Changing a nanobody at its interface with a beetle ferroxidase

The target is a ferroxidase, an iron-oxidising protein, from the darkling beetle family Tenebrionidae; the sequence used may be only one domain of it. The binder is a nanobody of 114 residues. Both chains are numbered sequentially from their first residue, so the nanobody numbers follow no antibody scheme.

Target sequence: MFAFRSFFRAGRALAPFAHFRHLHSCTIQVLRAPNVQNSANLVFRLCSTQPLEVDASTFEKACDETLESLTEYFEQIVEEADNLKTADVAYTSGVLTVNLGPEYGTYVINRQSPNRQIWLSSPVSGPKRYDFVVRDQSWVYKHDGRTLHRLLQDEISRIVKIDVNFADCSYGKL
Starting nanobody sequence: QVQLVESGGGLVQVGGSLRLSCVVSGSISSDDTMGWYRQAPGKRREMVADIIDPDITNYAGSVKGRFTISRDNAKKTSYLQMNNVKPEDTGVYYCRLVGDDEYWGQGTQVTVSS

Co-folded model of the target and the binder:
């Protein structure tokens, strides 16, 4: 039964947006301590752990700042990296396209407002959908708990022949 | 429950062509991303291509210009057209669906022979 030592590893790491802060927002007023409603209210107080969705204005601001800072940084990278002579960076209508040439491929990073997510397509690791975790001020992939900027740090540093640090970008937690 | 079934794998000669299909059964959103990955013996699974709504495609550098991904939303199917195949294209090709949840197919073997 090998799958679930991995589960404990992931559970022990406890993704911040899934941890017990949600308990406080959903149950505090329901659970007045001397309540005659007995133990059923106590159980209800503890049962809702769903992550709180980021509100639209917070999402839009963080997303815009993230995509703008990534655009600026990728423009700097492609200007400085001598091994990327045919590279091109384009940002329009919420879609950041980083073409690293035919050898390395193209990154697409785009706003998805209906889902309140940033969607990534990586030529190395494929598609991922990132949630903004307000407490951490970062974009997190729920299936592995890693950030968008951590992924870019790992992948881009293997492609370019210059030092890069995506932690310098807006919301650039590694 | 969502299931992904790959087909079209097999033996192909260097320089030849092969078309892979992935049919999704179950409930799927037209906004879900469909993609293809591959794993050569002794190597990590790597991205090959994906198609993102709205109709944005992406390719690994090693296949760009030779492979084409497409989708037919009415059939819930993605296709990978592999042209001018090389020995390094040999591997197990996996279909992937990315939406709120992520799903993998069981894989189909592609073997490029000289």
């Amino acid at each position: 039964m090998f799958a679930f030592r991995s589960f404990f590893r992931a559970g022990r790491a406890l993704a911040p947006f899934a941890h017990f802060r949600h308990l406080h927002s959903c149950t505090i007023q329901v659970l007045r301590a001397p309540n005659v409603q007995n133990s059923a209210n106590l159980v209800f107080r503890l049962c809702s752990t769903q992550p709180l969705e980021v509100d639209a204005s917070t999402f839009e601001k963080a997303c815009d700042e993230t995509l703008e800072s990534l655009t600026e940084y990728f423009e700097q990278i492609v200007e400085e990296a001598d091994n990327l002579k045919t590279a091109d960076v384009a940002y329009t209508s919420g879609v950041l396209t980083v073409n690293l040439g035919p050898e390395y491929g193209t990154y697409v990073i785009n706003r998805q407002s209906p889902n309140r997510q940033i969607w990534l397509s990586s030529p190395v690791s494929g598609p991922k959908r990132y949630d903004f975790v307000v407490r951490d001020q970062s974009w997190v992939y729920k299936h592995d708990g890693r950030t968008l900027h951590r992924l870019l740090q790992d992948e881009i540093s293997r492609i370019v022949k210059i030092d890069v640090n995506f932690a310098d970008c807006s919301y650039g937690k590694l | 429950q969502v299931q992904l079934v790959e087909s079209g794998g097999g033996l192909v000669q260097v320089g030849g062509s092969l078309r892979l299909s992935c049919v999704v059964s179950g409930s799927i959103s037209s906004d879900d991303t469909m993609g293809w990955y591959r794993q050569a013996p002794g190597k990590r699974r790597e991205m090959v291509a994906d198609i993102i709504d709205p109709d944005i495609t992406n390719y690994a550098g090693s296949v760009k210009g030779r492979f084409t991904i497409s989708r037919d939303n009415a059939k819930k199917t993605s296709y990978l057209q592999m042209n001018n195949v090389k020995p390094e294209d040999t591997g197990v090709y996996y279909c992937r669906l990315v939406g709120d949840d992520e799903y993998w197919g069981q894989g189909t073997q592609v073997t490029v022979s000289s």

All structures here are computed, not measured, and every statement about stronger or weaker binding is a prediction that rests on scoring a modelled interface.

The site lies mostly on β-strands of the target, with loops at its edge. It offers exposed nonpolar and aromatic surface (Val95, Val108, Trp119, Pro127), polar groups (Thr106, Asn110, Gln112, Ser121) and a basic margin (Lys128, Arg129, Lys142). In the starting model, all three binding loops of the nanobody (CDR1, CDR2 and CDR3) reach this surface. Each candidate below is compared with the baseline, the best design so far.

The first candidate carries two mutations, I56N in CDR2 and D100S in CDR3. All told, the I56N, D100S variant is predicted to bind the target more weakly, and the baseline stays. In the baseline, Ile56 only grazes the target's Val108, while the backbone of Asp100 hydrogen-bonds to Lys142. Neither new residue settles into a reliable modelled position. Asparagine is probably too polar to suit Val108, and serine gives up a negative charge near a lysine, but the pair cannot be separated.

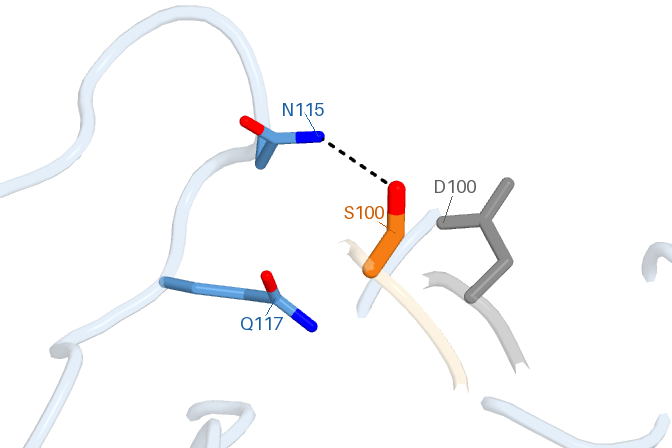
Close-up of D100S, with the old side chain in gray, the new one in orange and the target's Asn115 and Gln117 in blue. Throughout, dashed lines are the polar contacts of just the one model drawn; a bond that most other predictions lack is treated as absent in the text.

The next candidate has a single CDR1 mutation, T33D. With T33D, the binder is predicted to hold the target less firmly, so the baseline is unchanged. Thr33 rests against the target's Pro127; Asp33 has no dependable placement in the model. A likely reason is that a charged side chain gains little from a nonpolar proline.

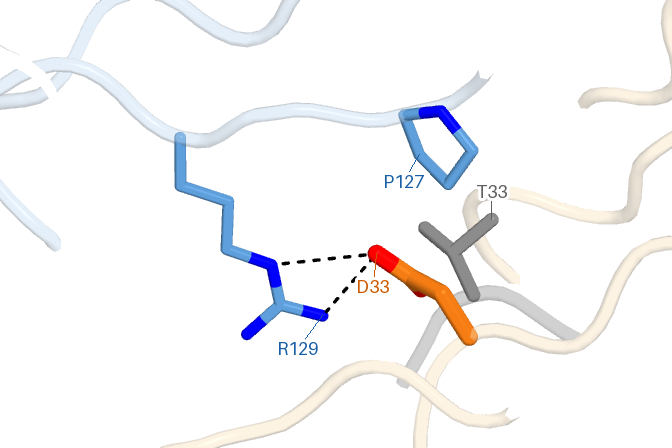
Close-up of T33D, with the target's Pro127 and Arg129.

Two neighbouring CDR2 residues change together in the following candidate, N58D and Y59P. Carrying N58D and Y59P, the binder is predicted to bind far worse than the baseline, which is retained. The side chain of Asn58 hydrogen-bonds to the backbone of the target's Thr106 and Ser121 and to the Ser121 side chain, against which it also packs. Tyr59 makes only light contact with Gly105, Thr106 and Pro123. Neither replacement is placed with confidence. Aspartate perhaps fails because it brings a charge where a neutral amide had served, though the share due to proline is unknown.

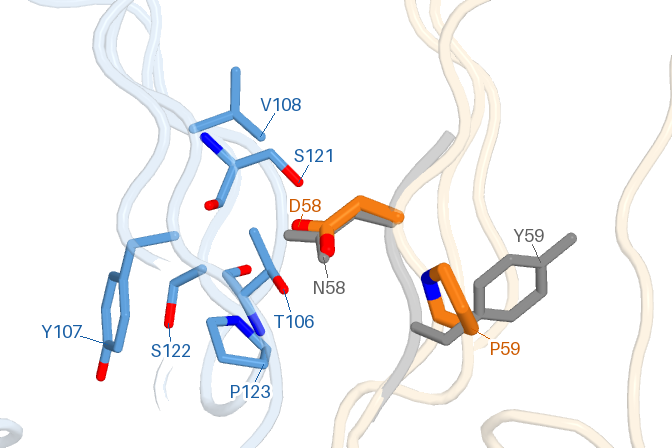
Close-up of N58D and Y59P, laid onto the earlier design's pose, with the target's Thr106, Tyr107, Val108, Ser121, Ser122 and Pro123.

The same position is then tested alone, with N58W. The N58W variant, modelled in complex with the target, is seemingly a far weaker binder, and the baseline keeps Asn58. The hydrogen bonds to Thr106 and Ser121 are again at stake, and Trp58 has no trustworthy position. Tryptophan is much larger than asparagine and lacks its amide, which plausibly makes it a poor substitute here.

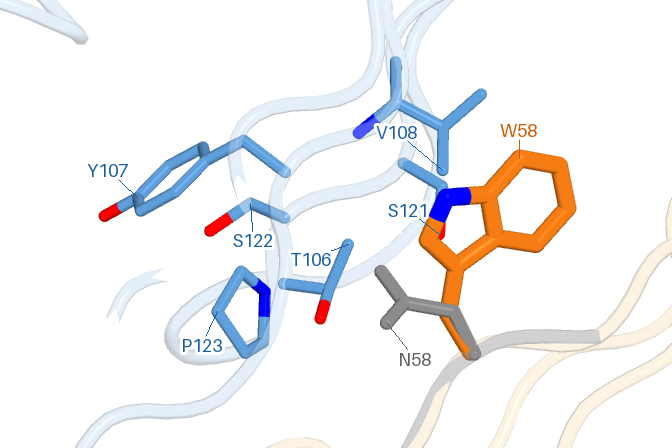
Close-up of N58W, laid onto the earlier design's pose, with the target's Thr106, Tyr107, Val108, Ser121, Ser122 and Pro123.

D100E lengthens an acidic side chain in CDR3. All told, the D100E variant is predicted to bind the target about as strongly as before, and the baseline is not replaced. The backbone of residue 100 still hydrogen-bonds to the target's Lys142 and now also to His143, while the Glu100 side chain forms a salt bridge with Lys142. Two close approaches of like charge, binder Arg44 to target Arg158 and binder Arg96 to target Lys128, also disappear. These contacts look favourable, and they do not explain why the prediction fails to improve.

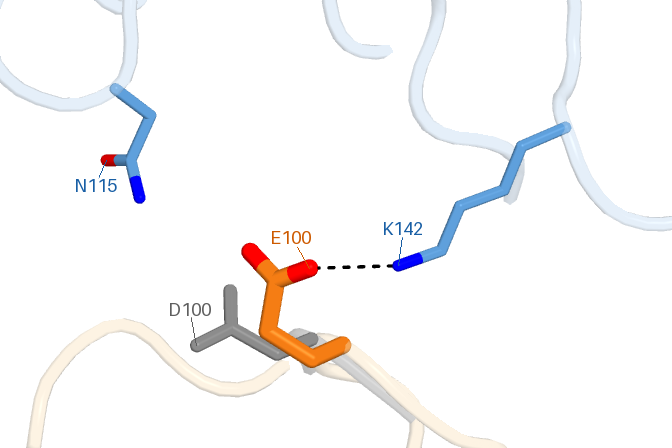
Close-up of D100E, with the target's Asn115 and Lys142.

Another double candidate combines D31W in CDR1 with R96F in CDR3. With D31W and R96F, the binder is predicted to hold the target less firmly, and neither mutation is kept. Asp31 packs against the target's Trp119 and hydrogen-bonds to Arg129 through its backbone. Arg96 sits near the like-charged Lys128 but hydrogen-bonds to Tyr141. Both new aromatic residues lack a confident placement. Phenylalanine cannot replace the arginine's side-chain hydrogen bond, which may contribute, but the two effects remain entangled.

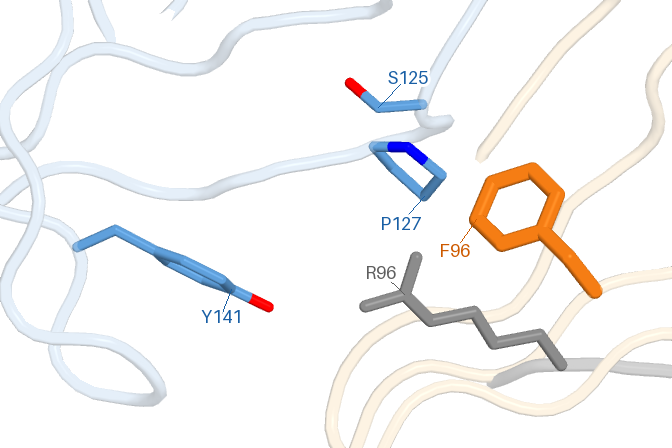
Close-up of R96F, with the target's Ser125, Pro127 and Tyr141.

D50V and I52M come next, both in CDR2. Carrying D50V and I52M, the binder is predicted to bind better than the baseline, and both mutations are carried forward. Asp50 had hydrogen-bonded to the target's Ser121 and packed on Pro127; Val50 keeps only the packing. Residue 52 moves its contact from Trp119 to Val108 and Ser121. Nearby, Ile56 now packs on Val95, while Tyr37 loses its hydrogen bond to the backbone of Ser125. The gain may reflect a less charged, more nonpolar CDR2, although the model does not show which mutation matters more.

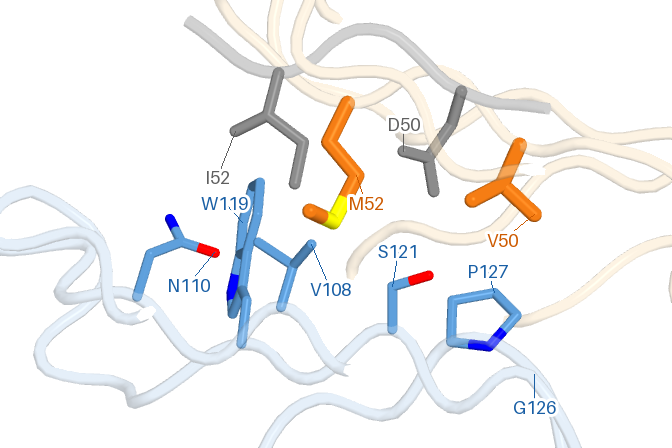
Close-up of D50V and I52M, with the target's Val108, Asn110, Trp119, Ser121, Gly126 and Pro127.

V98F enlarges a nonpolar CDR3 residue. The V98F variant, modelled in complex with the target, is seemingly a stronger binder, and it becomes the baseline. Val98 had packed on the target's Pro127 and hydrogen-bonded to Arg129 through its backbone. Phe98 gives up that bond but packs across Pro127, Lys128 and Arg129. The pose shifts, Arg96 comes to pack on Pro127, and Thr33 exchanges its packing there for a hydrogen bond to Arg129. The larger aromatic side chain probably helps by covering more of the target.

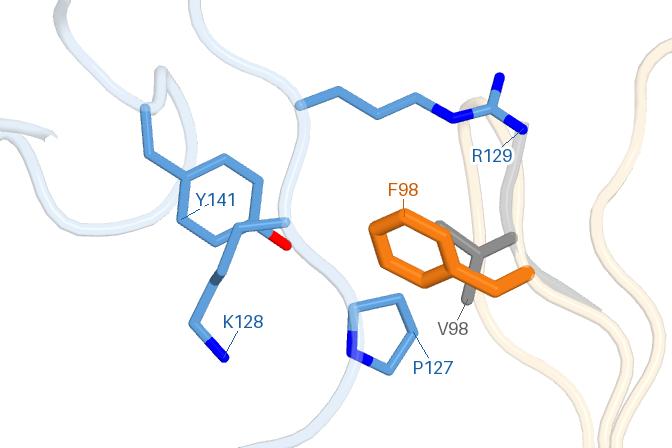
Close-up of V98F, with the target's Pro127, Lys128, Arg129 and Tyr141.

Beside it, G99I adds a branched side chain. All told, the G99I variant is predicted to bind the target more weakly, so Gly99 remains. Glycine had only a slight contact with the target's Arg129, and Ile99 has no lasting one. Around it, Arg96 loses Pro127 and Phe98 loses Arg129, although Asp100 gains a hydrogen bond to His143. The added bulk may disturb the neighbouring CDR3 contacts.

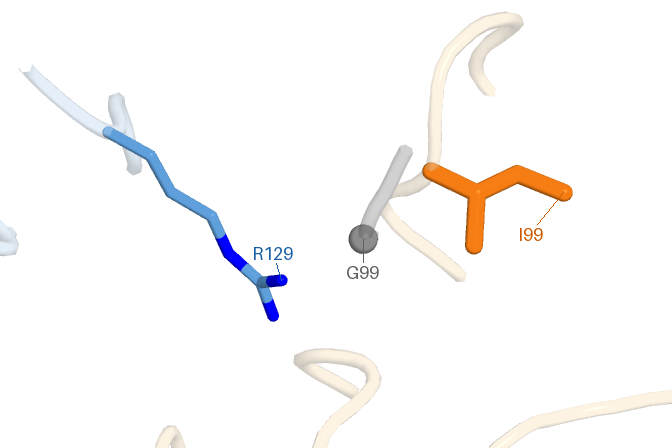
Close-up of G99I, with the target's Arg129.

R96S shortens a CDR3 side chain. With R96S, the binder is predicted to hold the target far less firmly, and Arg96 is kept. Arg96 packs on the target's Pro127, whereas Ser96 makes no stable contact. Thr33 returns to Pro127 at the cost of its hydrogen bond to Arg129, and Phe98 no longer packs on Arg129. Serine is probably too small to replace the arginine's packing.

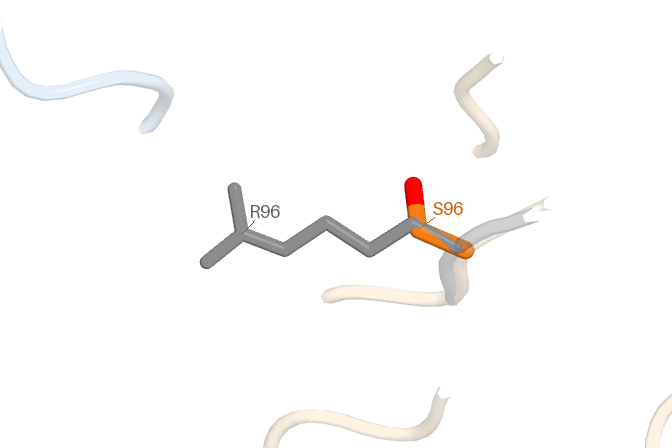
Close-up of R96S, with the old binder laid onto the new pose and no target residue near enough to be drawn.

F98M replaces the aromatic ring with a flexible chain. Carrying F98M, the binder is predicted to bind far worse than the baseline, which keeps Phe98. That residue covers the target's Pro127, Lys128 and Arg129, and the model gives Met98 no reliable position. Methionine is nonpolar too, so the missing aromatic ring is a possible reason.

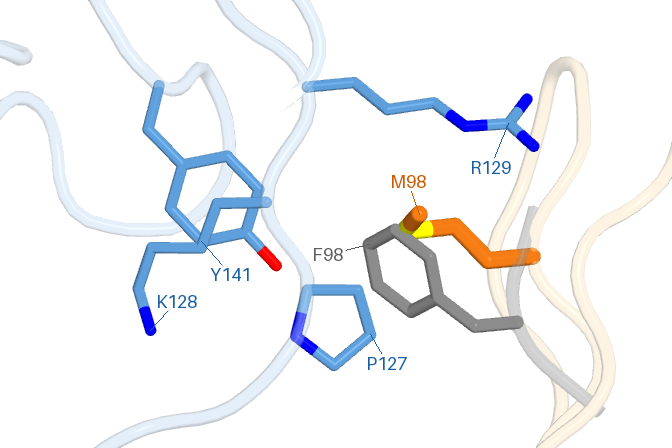
Close-up of F98M, with the target's Pro127, Lys128, Arg129 and Tyr141.

F98N puts a small polar amide at the same position. The F98N variant, modelled in complex with the target, is seemingly a far weaker binder, and the baseline stands. The same three target contacts are at risk, and Asn98 is not placed confidently either. Asparagine has neither the size nor the nonpolar surface of phenylalanine, which likely counts against it.

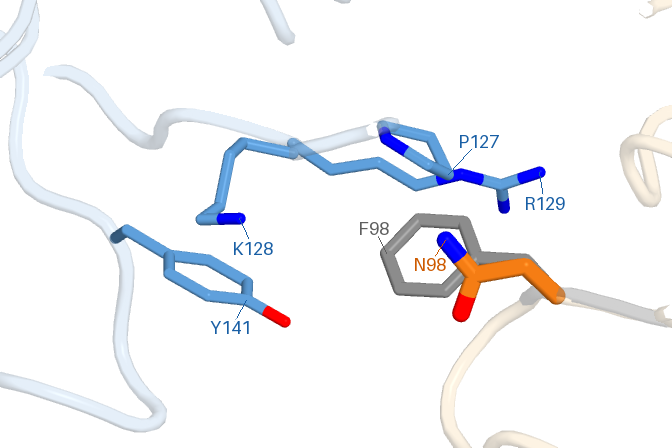
Close-up of F98N, laid onto the earlier design's pose, with the target's Pro127, Lys128, Arg129 and Tyr141.

The next candidate pairs F98L with P54K in CDR2. All told, the P54K, F98L variant is predicted to bind the target far more weakly, and neither mutation is adopted. Leu98 still packs on the target's Pro127 and Arg129 but loses Lys128. Pro54 had barely met Gln112, and Lys54 finds no steady partner. The pose also shifts: Asp31 loses its hydrogen bond to Asn115 and its packing on Trp119, and Met52 loses Val108. Leucine's smaller, non-aromatic side chain may cover the site less well, but the part played by Lys54 is unresolved.

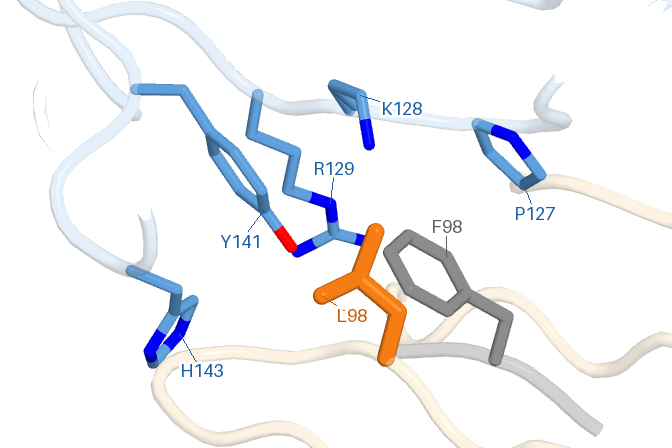
Close-up of F98L, with the target's Pro127, Lys128, Arg129, Tyr141 and His143.

D53S removes a charge from CDR2. With D53S, the binder is predicted to hold the target far more firmly, and Ser53 enters the baseline. The backbone of residue 53 hydrogen-bonds to the target's Gln112 both before and after. What is new is that Ser53 packs on Trp119, in a shifted pose. An uncharged side chain probably suits this aromatic surface better than aspartate does.

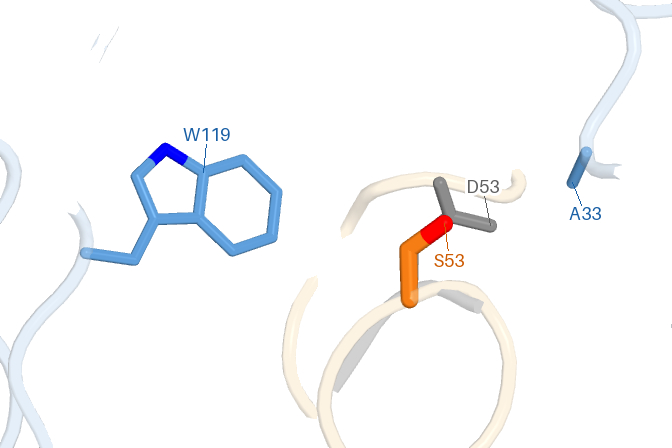
Close-up of D53S, with the old binder laid onto the new pose and the target's Ala33 and Trp119.

I56W substitutes a large aromatic residue in CDR2. Carrying I56W, the binder is predicted to bind far worse than the baseline, and Ile56 stays. Ile56 packs on the target's Val95 and Asn110, while Trp56 has no dependable modelled position. Tryptophan may simply be too bulky for the space isoleucine fills.

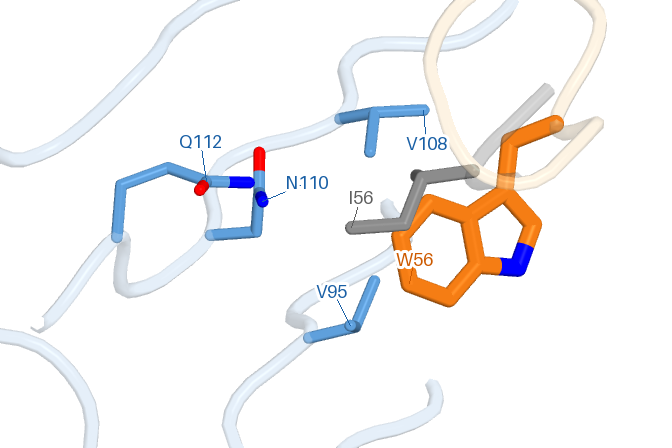
Close-up of I56W, with the target's Val95, Val108, Asn110 and Gln112.

S53F returns to position 53 with a much larger side chain. The S53F variant, modelled in complex with the target, is seemingly little different as a binder, and the baseline retains Ser53. Phe53 keeps both the backbone hydrogen bond to the target's Gln112 and the packing on Trp119, though the pose shifts. The unchanged contacts fit the similar prediction, and suggest that size matters little here.

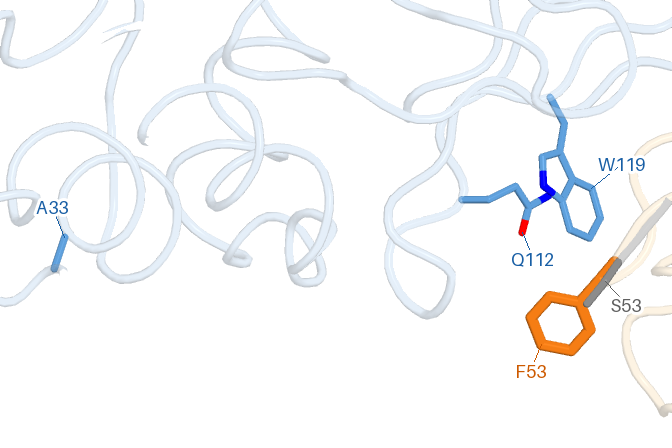
Close-up of S53F, with the target's Ala33, Gln112 and Trp119.

T57L exchanges a polar CDR2 residue for a nonpolar one. All told, the T57L variant is predicted to bind the target more weakly, so Thr57 is kept. Either residue merely brushes the target's Val108, so direct contact does not account for the result. The pose shifts, and Ser53 loses both Gln112 and Trp119. Met52 gains Leu120, and Phe98 gains Lys128 and Tyr141, evidently without compensating.

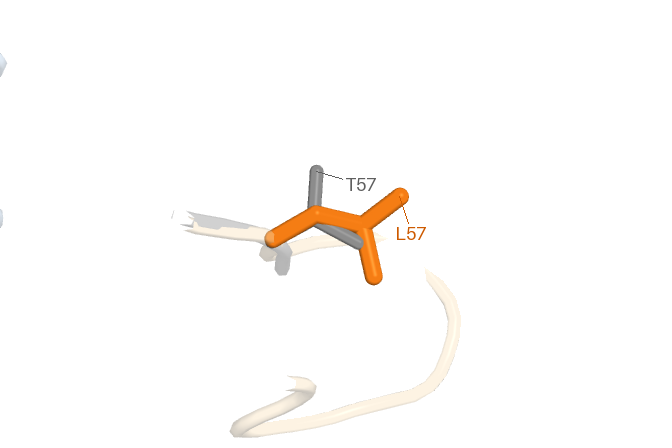
Close-up of T57L, with no target residue near enough to be drawn.

The best design overall is therefore the starting nanobody with D50V, I52M, D53S and V98F. It is predicted to bind far more strongly than the start, and its modelled interface is confident.

Final nanobody sequence: QVQLVESGGGLVQVGGSLRLSCVVSGSISSDDTMGWYRQAPGKRREMVAVIMSPDITNYAGSVKGRFTISRDNAKKTSYLQMNNVKPEDTGVYYCRLFGDDEYWGQGTQVTVSS

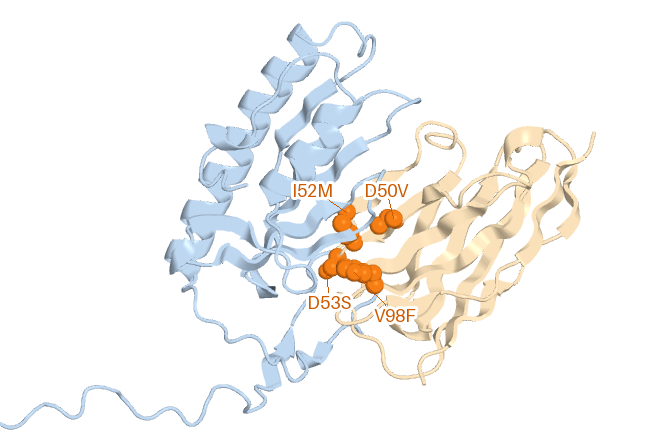
The whole final complex, with the target in pale blue, the binder in pale orange and the side chains that differ from the start as orange spheres.

Taken together, the predictions favour a binder that matches this target's nonpolar strand surface while keeping a few well-placed polar contacts. Position 98 calls for a large aromatic side chain over Pro127 and Arg129: phenylalanine is preferred to valine, methionine and asparagine, and probably to leucine, which was tried only alongside P54K. Position 58 favours asparagine, whose side chain bonds to Thr106 and Ser121; tryptophan is predicted to be far worse, and so is aspartate, though only together with Y59P. Position 53 wants an uncharged residue beside Trp119, with serine and phenylalanine about equal. Position 96 favours arginine packed on Pro127 over serine. Position 56 suits isoleucine against Val95 and Asn110, tryptophan being too large a step. Valine at 50 and methionine at 52 are favoured as a pair, their separate shares unknown. Position 100 accepts either acid near Lys142, while its serine variant was tested only with I56N. The predictions also advise against a charge at position 33, a branched side chain at 99 and leucine at 57. Asp31 touches Asn115, Trp119 and Arg129 in the final model and seems worth keeping, but its only replacement came with R96F, so that lesson stays tentative.